The target is Jun dimerization protein 2-like, from lampreys (Petromyzontidae).

Target sequence: MMMMIAPRHLDHSGCQRSAPGRDASASAAEETERRRRRRERNKVAAAKCRNKKKERTEFLLQESEILEVQNSRLKSLIEKLRGERQRLELALSQHRSACRAHGDADESEQQLLLMQLTEQRGP

Starting minibinder: DDDDDDDDDDDDEIEELEKELIRHVKKIKILKRMAKTLDSLIKPFKDGGAPLSEVIKALDKEFEKFEELLEKV

In silico complex, binder last:
């Protein structure tokens, strides 16, 4: 099963501030209190936005690390298979030289060489 | 509030991380397919079903094909 990257993320304008309200007839004390409340609401909204982005970043870093480990393990497996391919090519080259040198090489010797090649295949 | 809440920097970092995650997933898919394909070519040789020179040629073709796919990711 292939893991899908989450299609929904809040990297654009998902964090919003409340619109300020104002009453022109309000006293100076009431206006000061309304400004204080507006500043507090904006501060809370900004902190929430930062926390959401922090959580997303931490999640992505954690998932990336897990996948990097899996990627490395698969690359190691591929390098093992590349080594097997190189051993097969070497054995083929040695077999061809042996056959030319003898002209009528023993079939048992050829069979043994093939068995040695297949036994070196790693997991 | 005078916090350095620069959305552009955070959004860029998140976008880069998302792109990197997608690349890892794509590479893993290709590597898994490569390992399966290469193993399937080597296994029948052990049973004597194919000439060694043809198995080597097929392995080289698949290595080149998958390496090209990985470079495109």
């Amino acid at each position: 099963m292939m893991m899908m990257i989450a299609p929904r993320h809040l990297d654009h304008s998902g964090c919003q501030r409340s619109a300020p309200g104002r009453d022109a007839s309000a006293s100076a004390a009431e206006e000061t209190e309304r400004r204080r409340r507006r500043r507090e609401r904006n501060k809370v909204a900004a902190a929430k936005c930062r926390n959401k982005k922090k959580e997303r970043t931490e999640f992505l870093l954690q998932e990336s690390e897990i996948l990097e480990v899996q990627n490395s393990r698969l690359k190691s497996l591929i390098e093992k298979l590349r080594g097997e391919r190189q051993r097969l090519e070497l054995a083929l080259s040695q077999h061809r030289s042996a056959c030319r040198a003898h002209g009528d090489a023993d079939e048992s010797e050829q069979q043994l060489l093939l068995m040695q090649l297949t036994e070196q295949r790693g997991p | 509030d005078d916090d350095d809440d620069d959305d552009d920097d955070d959004d860029d970092e998140i976008e880069e991380l998302e792109k990197e995650l997608i690349r890892h997933v794509k590479k893993i898919k290709i590597l898994k397919r490569m390992a399966k394909t290469l193993d399937s070519l080597i296994k029948p040789f052990k049973d004597g079903g194919a000439p060694l020179s043809e198995v080597i040629k097929a392995l080289d073709k698949e290595f080149e094909k998958f390496e090209e796919l990985l470079e495109k990711v």

All structures and binding outcomes here are predictions from modeled interfaces, and none was measured.

The first variant, L17F, changed a leucine in the binder's first helix that lay against the target's Thr57, Leu60 and Leu61. After this mutation, the binder showed a large loss in predicted affinity relative to the starting sequence, which remained the working design. The variant could not be placed on the target with confidence. A rigid aromatic ring may be too bulky for a patch that leucine fitted.

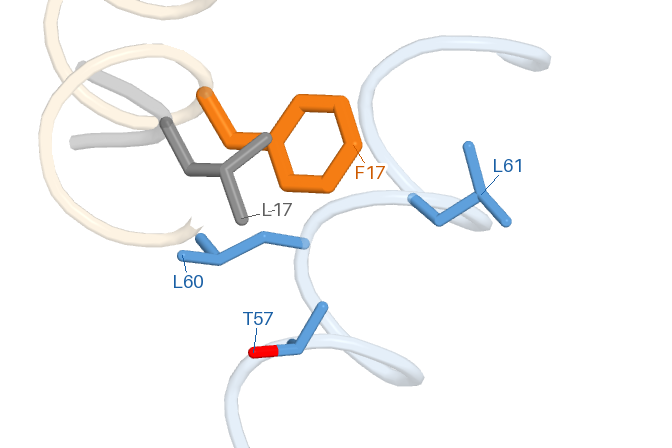
L17F beside the target's Thr57, Leu60 and Leu61, with the old side chain in gray, the new one in orange and target residues in blue. The close-ups each come from a single predicted structure, whose polar contacts are dashed; some don't hold up in repeat predictions, and the text doesn't count them.

D11P+E13L replaced the binder's Asp11, which formed a salt bridge with the target's Lys53 and touched the target's own Asp11, and Glu13, which grazed the target's Thr57. Its computed affinity came out behind the working design's, and no reliable pose emerged. Proline removes the charge and tends to disrupt a helix, a plausible cost, though E13L may have contributed.

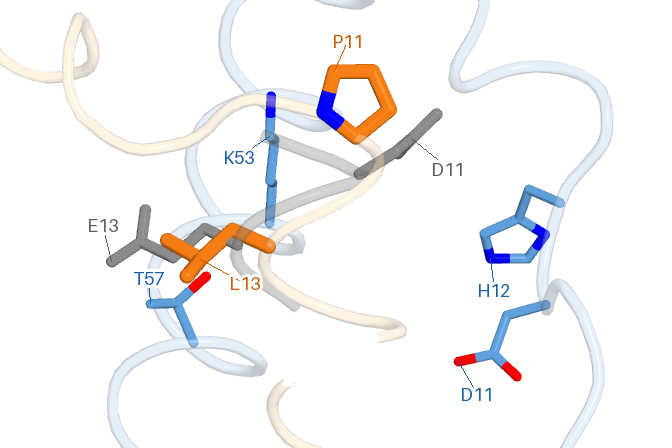
D11P+E13L with the target's Asp11, His12, Lys53 and Thr57.

I56H altered the second helix, where Ile56 rested on the target's Leu88, Glu89 and Leu92. In the predictions, it appeared to compromise binding severely. The binding geometry became uncertain, probably because a polar imidazole is a poor substitute for an aliphatic side chain against two leucines.

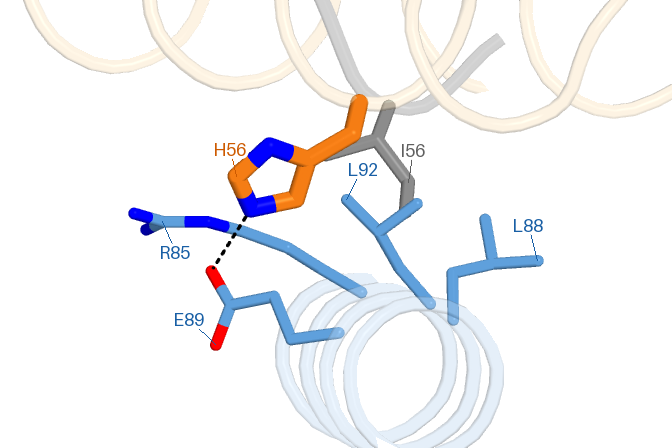
I56H near the target's Arg85, Leu88, Glu89 and Leu92.

I14K+E67K put lysines in place of Ile14, which leaned on the target's Lys53 and Arg56, and Glu67, which paired with the target's Arg82. The predicted outcome was a greatly destabilized complex, with no dependable pose. Both mutations brought positive charge toward basic target residues, so repulsion is a reasonable explanation, but their shares cannot be separated.

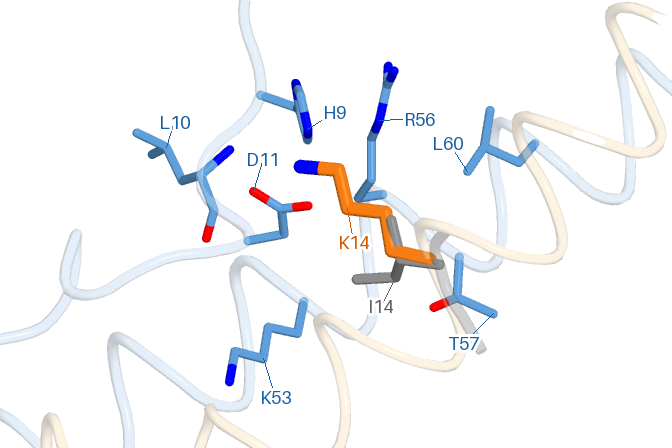
I14K near the target's Lys53, Arg56 and Leu60, with the variant laid onto the earlier design's pose.

L17M+I22E returned to Leu17, on the target's Thr57, Leu60 and Leu61, and also changed Ile22, which had no stable target contact. Predicted affinity fell far below that of the working design, and the placement was again uncertain. Methionine is hydrophobic but unbranched and flexible, so this site may need leucine's particular shape. The new glutamate could also have been responsible.

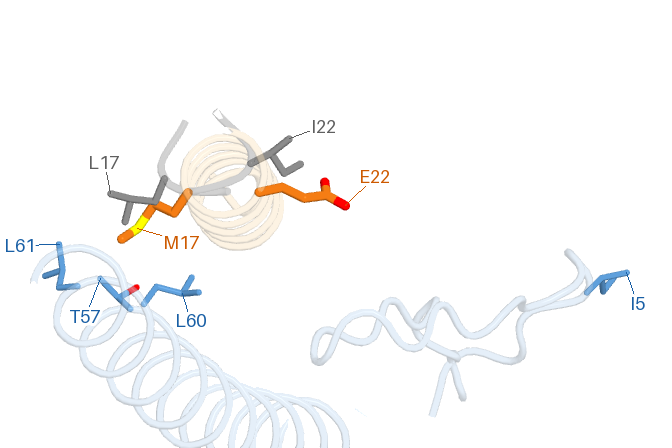
L17M+I22E with the target's Ile5, Thr57, Leu60 and Leu61.

L17F+L59A combined the same leucine-to-phenylalanine swap with a shortening of Leu59, which lay along the target's Arg85. Set against the working design, its modeled affinity came out far behind, without a trustworthy pose. L17F had done as badly alone, so this variant revealed little about position 59.

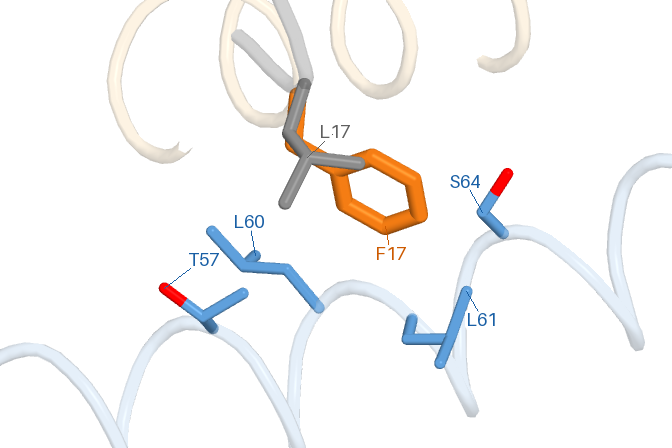
L17F beside the target's Thr57, Leu60, Leu61 and Ser64.

D1W changed the binder's first residue, a loop aspartate with no lasting hold on the target. It appeared neutral for predicted binding and was not kept. The tryptophan found no steady partner either, and a large hydrophobic group presumably adds little without a surface to settle on.

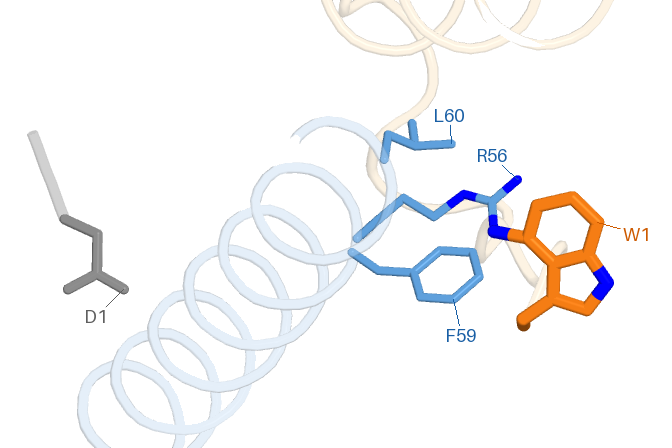
D1W with the target's Arg56, Phe59 and Leu60, the old binder laid onto the new pose.

K32W+F63D replaced Lys32, which touched the target's Leu74, and Phe63, which lay against the target's Arg82 and Arg85. The pair destabilized the modeled complex and left its geometry unresolved. Aspartate might seem a natural partner for arginines, but it gives up the ring's broad contact surface. That loss, the tryptophan's bulk or both could account for the result.

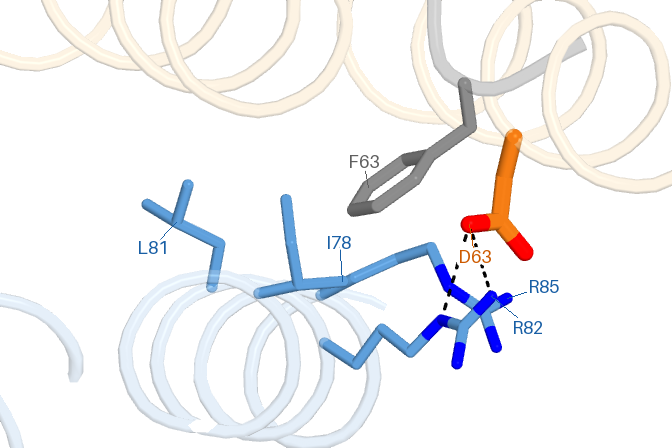
F63D near the target's Ile78, Leu81, Arg82 and Arg85.

D5I+L21I changed Asp5, which made no consistent target contact, and Leu21, which sat against the target's Glu63, Ser64 and Leu67. The binder gained predicted affinity, and this variant became the working design. Ile5 still had no steady partner, while Ile21 kept Ser64 and Leu67 and traded Glu63 for Leu60. The binder's Ile14 also reached Leu60 and its Val25 reached Leu67, although its His24 lost contact with Ser64, including a hydrogen bond. Better coverage of the two target leucines is a likely reason, but neither mutation was tested alone.

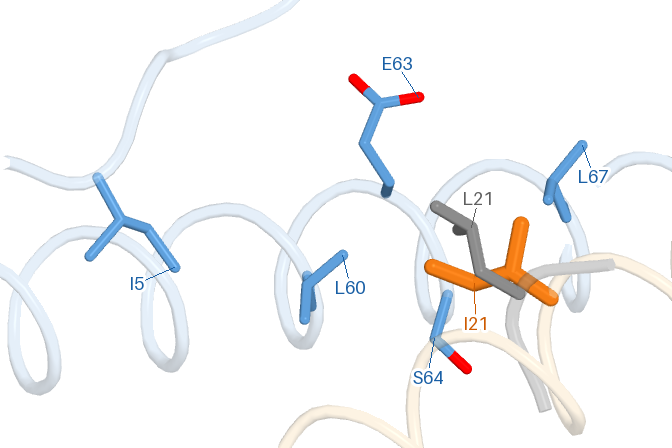
L21I with the target's Leu60, Glu63, Ser64 and Leu67.

I28K replaced an isoleucine that contacted the target's Leu67, Gln70, Asn71 and Leu74. Its computed affinity came out ahead, and it joined D5I+L21I in the working design. Lys28 gave up that packing and hydrogen-bonded to Gln70. Nearby, the binder's His24 regained Ser64 and made a backbone hydrogen bond with Asn71, and its Leu31 also met Asn71. A long side chain with a polar tip seems to suit this amide-rich stretch, perhaps partly by letting its neighbors settle.

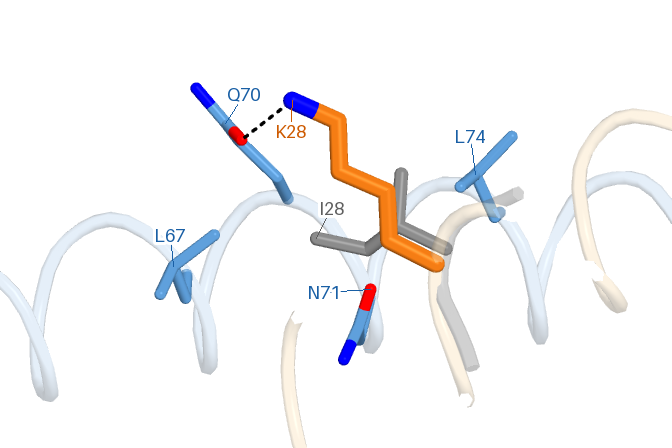
I28K among the target's Leu67, Gln70, Asn71 and Leu74.

L31R changed the leucine lying on the target's Asn71, Leu74 and Lys75. It appeared to be neutral in the predictions and was set aside. Arg31 hydrogen-bonded to Asn71, kept Leu74 and Lys75 and reached Ile78. However, its charge sat close to that of Lys75, and the binder's His24 lost its hydrogen bond to the target's Glu68, so gains and costs may have canceled.

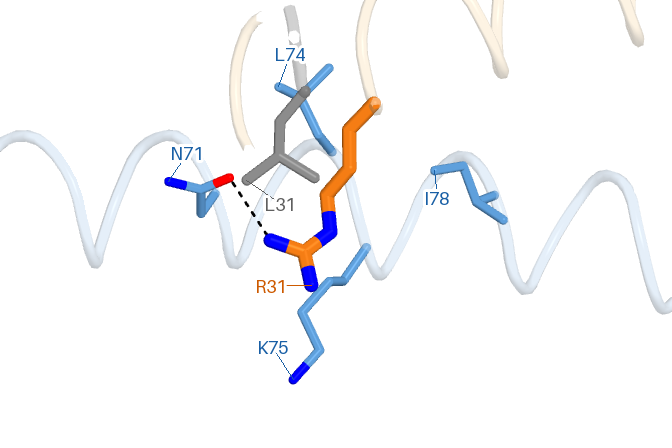
L31R with the target's Asn71, Leu74, Lys75 and Ile78.

H24L+A35I replaced His24, which hydrogen-bonded to the target's Ser64 and Glu68 and touched Leu67, and Ala35, which touched the target's Leu77. The predicted stability of the complex was essentially unchanged, so the working design stood. Leu24 kept the packing and the backbone bond with Asn71 but lost both side-chain hydrogen bonds. Ile35 spread across the target's Leu74, Leu77, Ile78 and Leu81, while the binder's Ile14 slipped off Leu60. The added hydrophobic contact may have offset the losses.

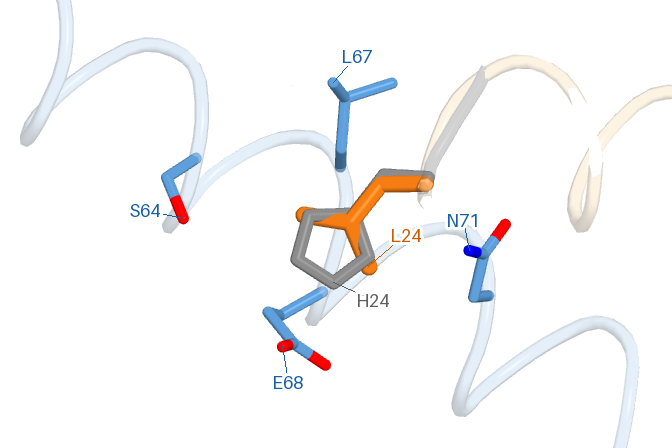
H24L beside the target's Ser64, Leu67, Glu68 and Asn71.

E20Y+I42L changed Glu20, which hydrogen-bonded to the target's Ser64 but sat near the like-charged Glu68, and Ile42, which rested on the target's Leu81. Modeled affinity stayed level with the working design, and neither mutation was adopted. Tyr20 lay against Ser64 and Glu68 and hydrogen-bonded to the latter, while the binder's His24 lost its own bond to Glu68 and some packing. Leu42 only brushed the target's Leu81, Glu84 and Leu88. Tyrosine seems to have taken over part of the histidine's role rather than adding to it.

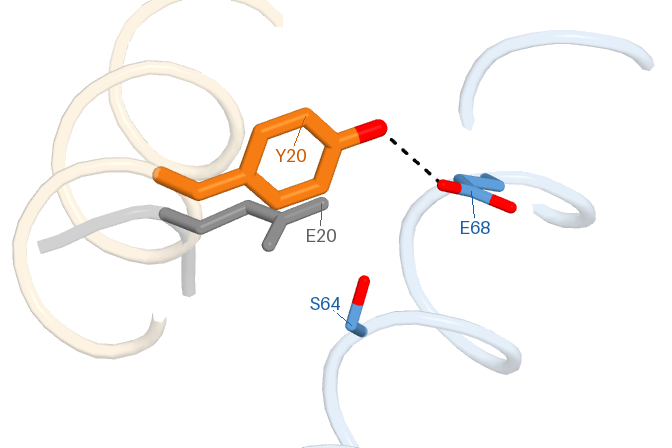
E20Y with the target's Ser64 and Glu68.

F63L removed the aromatic ring that, in the working design, lay on the target's Arg82. Its predicted affinity came out behind. Leu63 still touched Arg82, so the contacts alone do not explain the drop. A flat ring may cover arginine better or engage it in a cation-π interaction, which neither leucine nor the earlier aspartate could do.

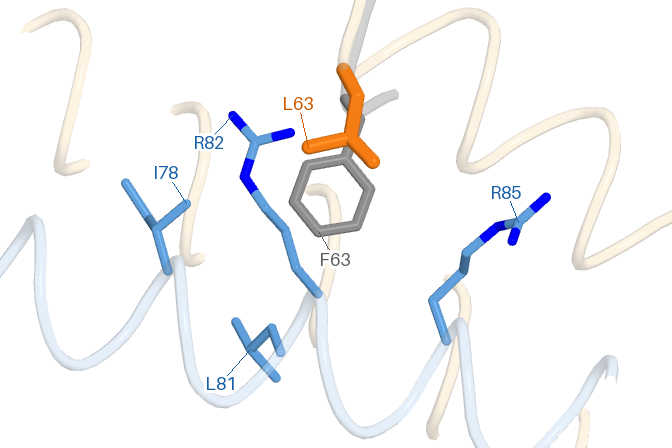
F63L near the target's Ile78, Leu81, Arg82 and Arg85.

I21L+F63L paired that same swap against the target's Arg82 with a reversal at Ile21, which contacted the target's Leu60, Ser64 and Leu67. The combination appeared to compromise predicted binding. Leu21 shifted from Leu60 back to Glu63, and the binder's Ile14 and Val25 lost Leu60 and Leu67, respectively. This ties those contacts to isoleucine at position 21, but F63L alone could explain the outcome.

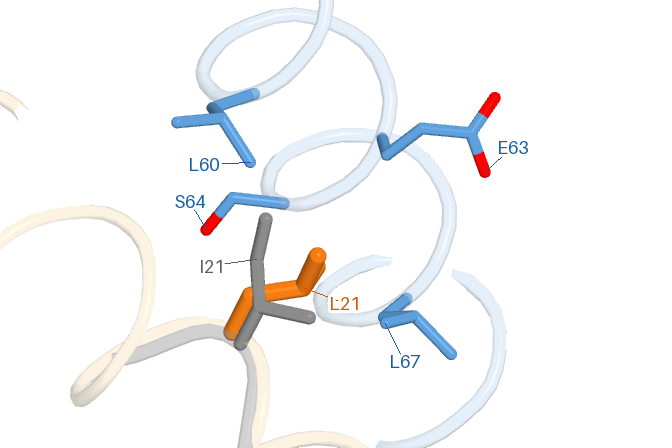
I21L with the target's Leu60, Glu63, Ser64 and Leu67, the old binder laid onto the new pose.

E20Y+L31Q revisited Glu20, by the target's Ser64 and Glu68, and Leu31, on the target's Asn71, Leu74 and Lys75. It left the computed complex about as stable as before and was not carried forward. Tyr20 again hydrogen-bonded to Glu68 as the binder's His24 let go of it. Gln31 touched Leu74 and Ile78, and the binder's Lys28 picked up packing on the target's Leu67, Gln70 and Leu74. Contacts seem to have been redistributed without net benefit.

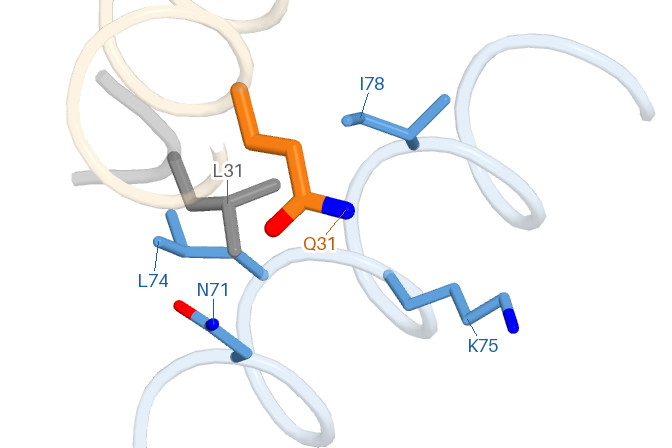
L31Q with the target's Asn71, Leu74, Lys75 and Ile78.

D1P+F66Y changed the binder's Asp1 and Phe66, neither of which engaged the target steadily. The variant matched the working design in predicted affinity and was not retained. Both new residues also lacked stable target contacts, which probably explains the tolerance.

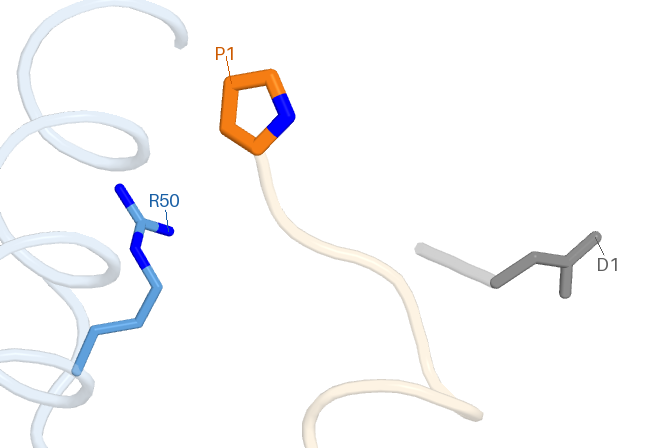
D1P and the target's Arg50, with the old binder laid onto the new pose.

H24L+K28L put leucines in place of His24, hydrogen-bonded to the target's Ser64 and Glu68, and Lys28, hydrogen-bonded to the target's Gln70. Its modeled affinity came out far behind. All of those side-chain bonds disappeared, and although Leu28 lay against Gln70, Asn71 and Leu74, the pose shifted. The binder's Lys32 and Ala35 lost the target's Leu74 and Leu77, respectively. H24L had been tolerated alongside A35I, which suggests that the damage came from losing Lys28 or from removing both polar anchors together.

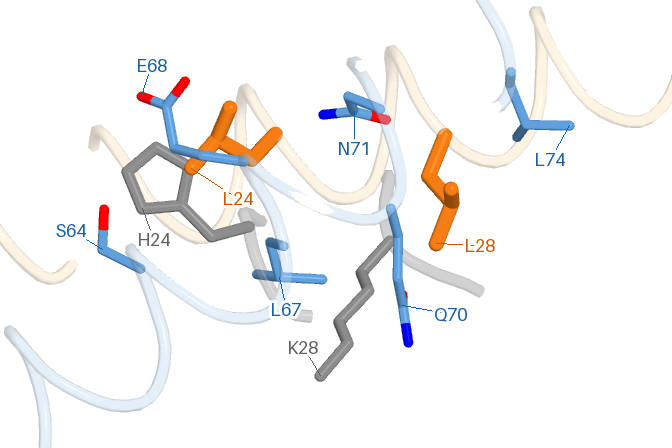
H24L+K28L with the target's Ser64, Leu67, Glu68, Gln70, Asn71 and Leu74.

The best design overall carried D5I+L21I+I28K. It had a confidently modeled interface and was predicted to bind far better than the starting design.

Final sequence: DDDDIDDDDDDDEIEELEKEIIRHVKKKKILKRMAKTLDSLIKPFKDGGAPLSEVIKALDKEFEKFEELLEKV

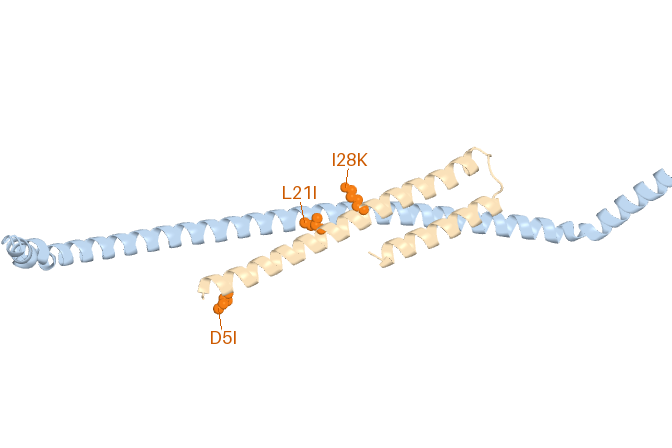
The final complex, with the target in pale blue, the binder in pale orange and side chains that differ from the start as orange spheres.

For this target, the predictions favor a binder that follows its long helix with aliphatic side chains on the leucine patches and polar groups between them. Binder Leu17 belongs against the target's Thr57, Leu60 and Leu61, with Ile14 and Ile21 helping to cover Leu60, and Ile56 belongs against the target's Leu88 and Leu92. In the polar middle, they favor Lys28 toward the target's Gln70, with His24 bonding to Ser64 and Glu68. Position 63 prefers an aromatic ring against the target's Arg82. Acidic binder residues complete the modeled interface: Asp7 and Asp11 pair with Lys53, Glu18 with Arg56, Asp60 with Arg85 and Glu67 with Arg82.

The predictions argue against phenylalanine at binder position 17, histidine at 56, leucine at 63 and leucines at both 24 and 28. With less certainty, since they were tried only in pairs, they also disfavor methionine at 17, proline at 11 and lysines facing the target's basic residues. Positions 1, 20, 31 and 66 accepted the substitutions tried, but with no predicted gain.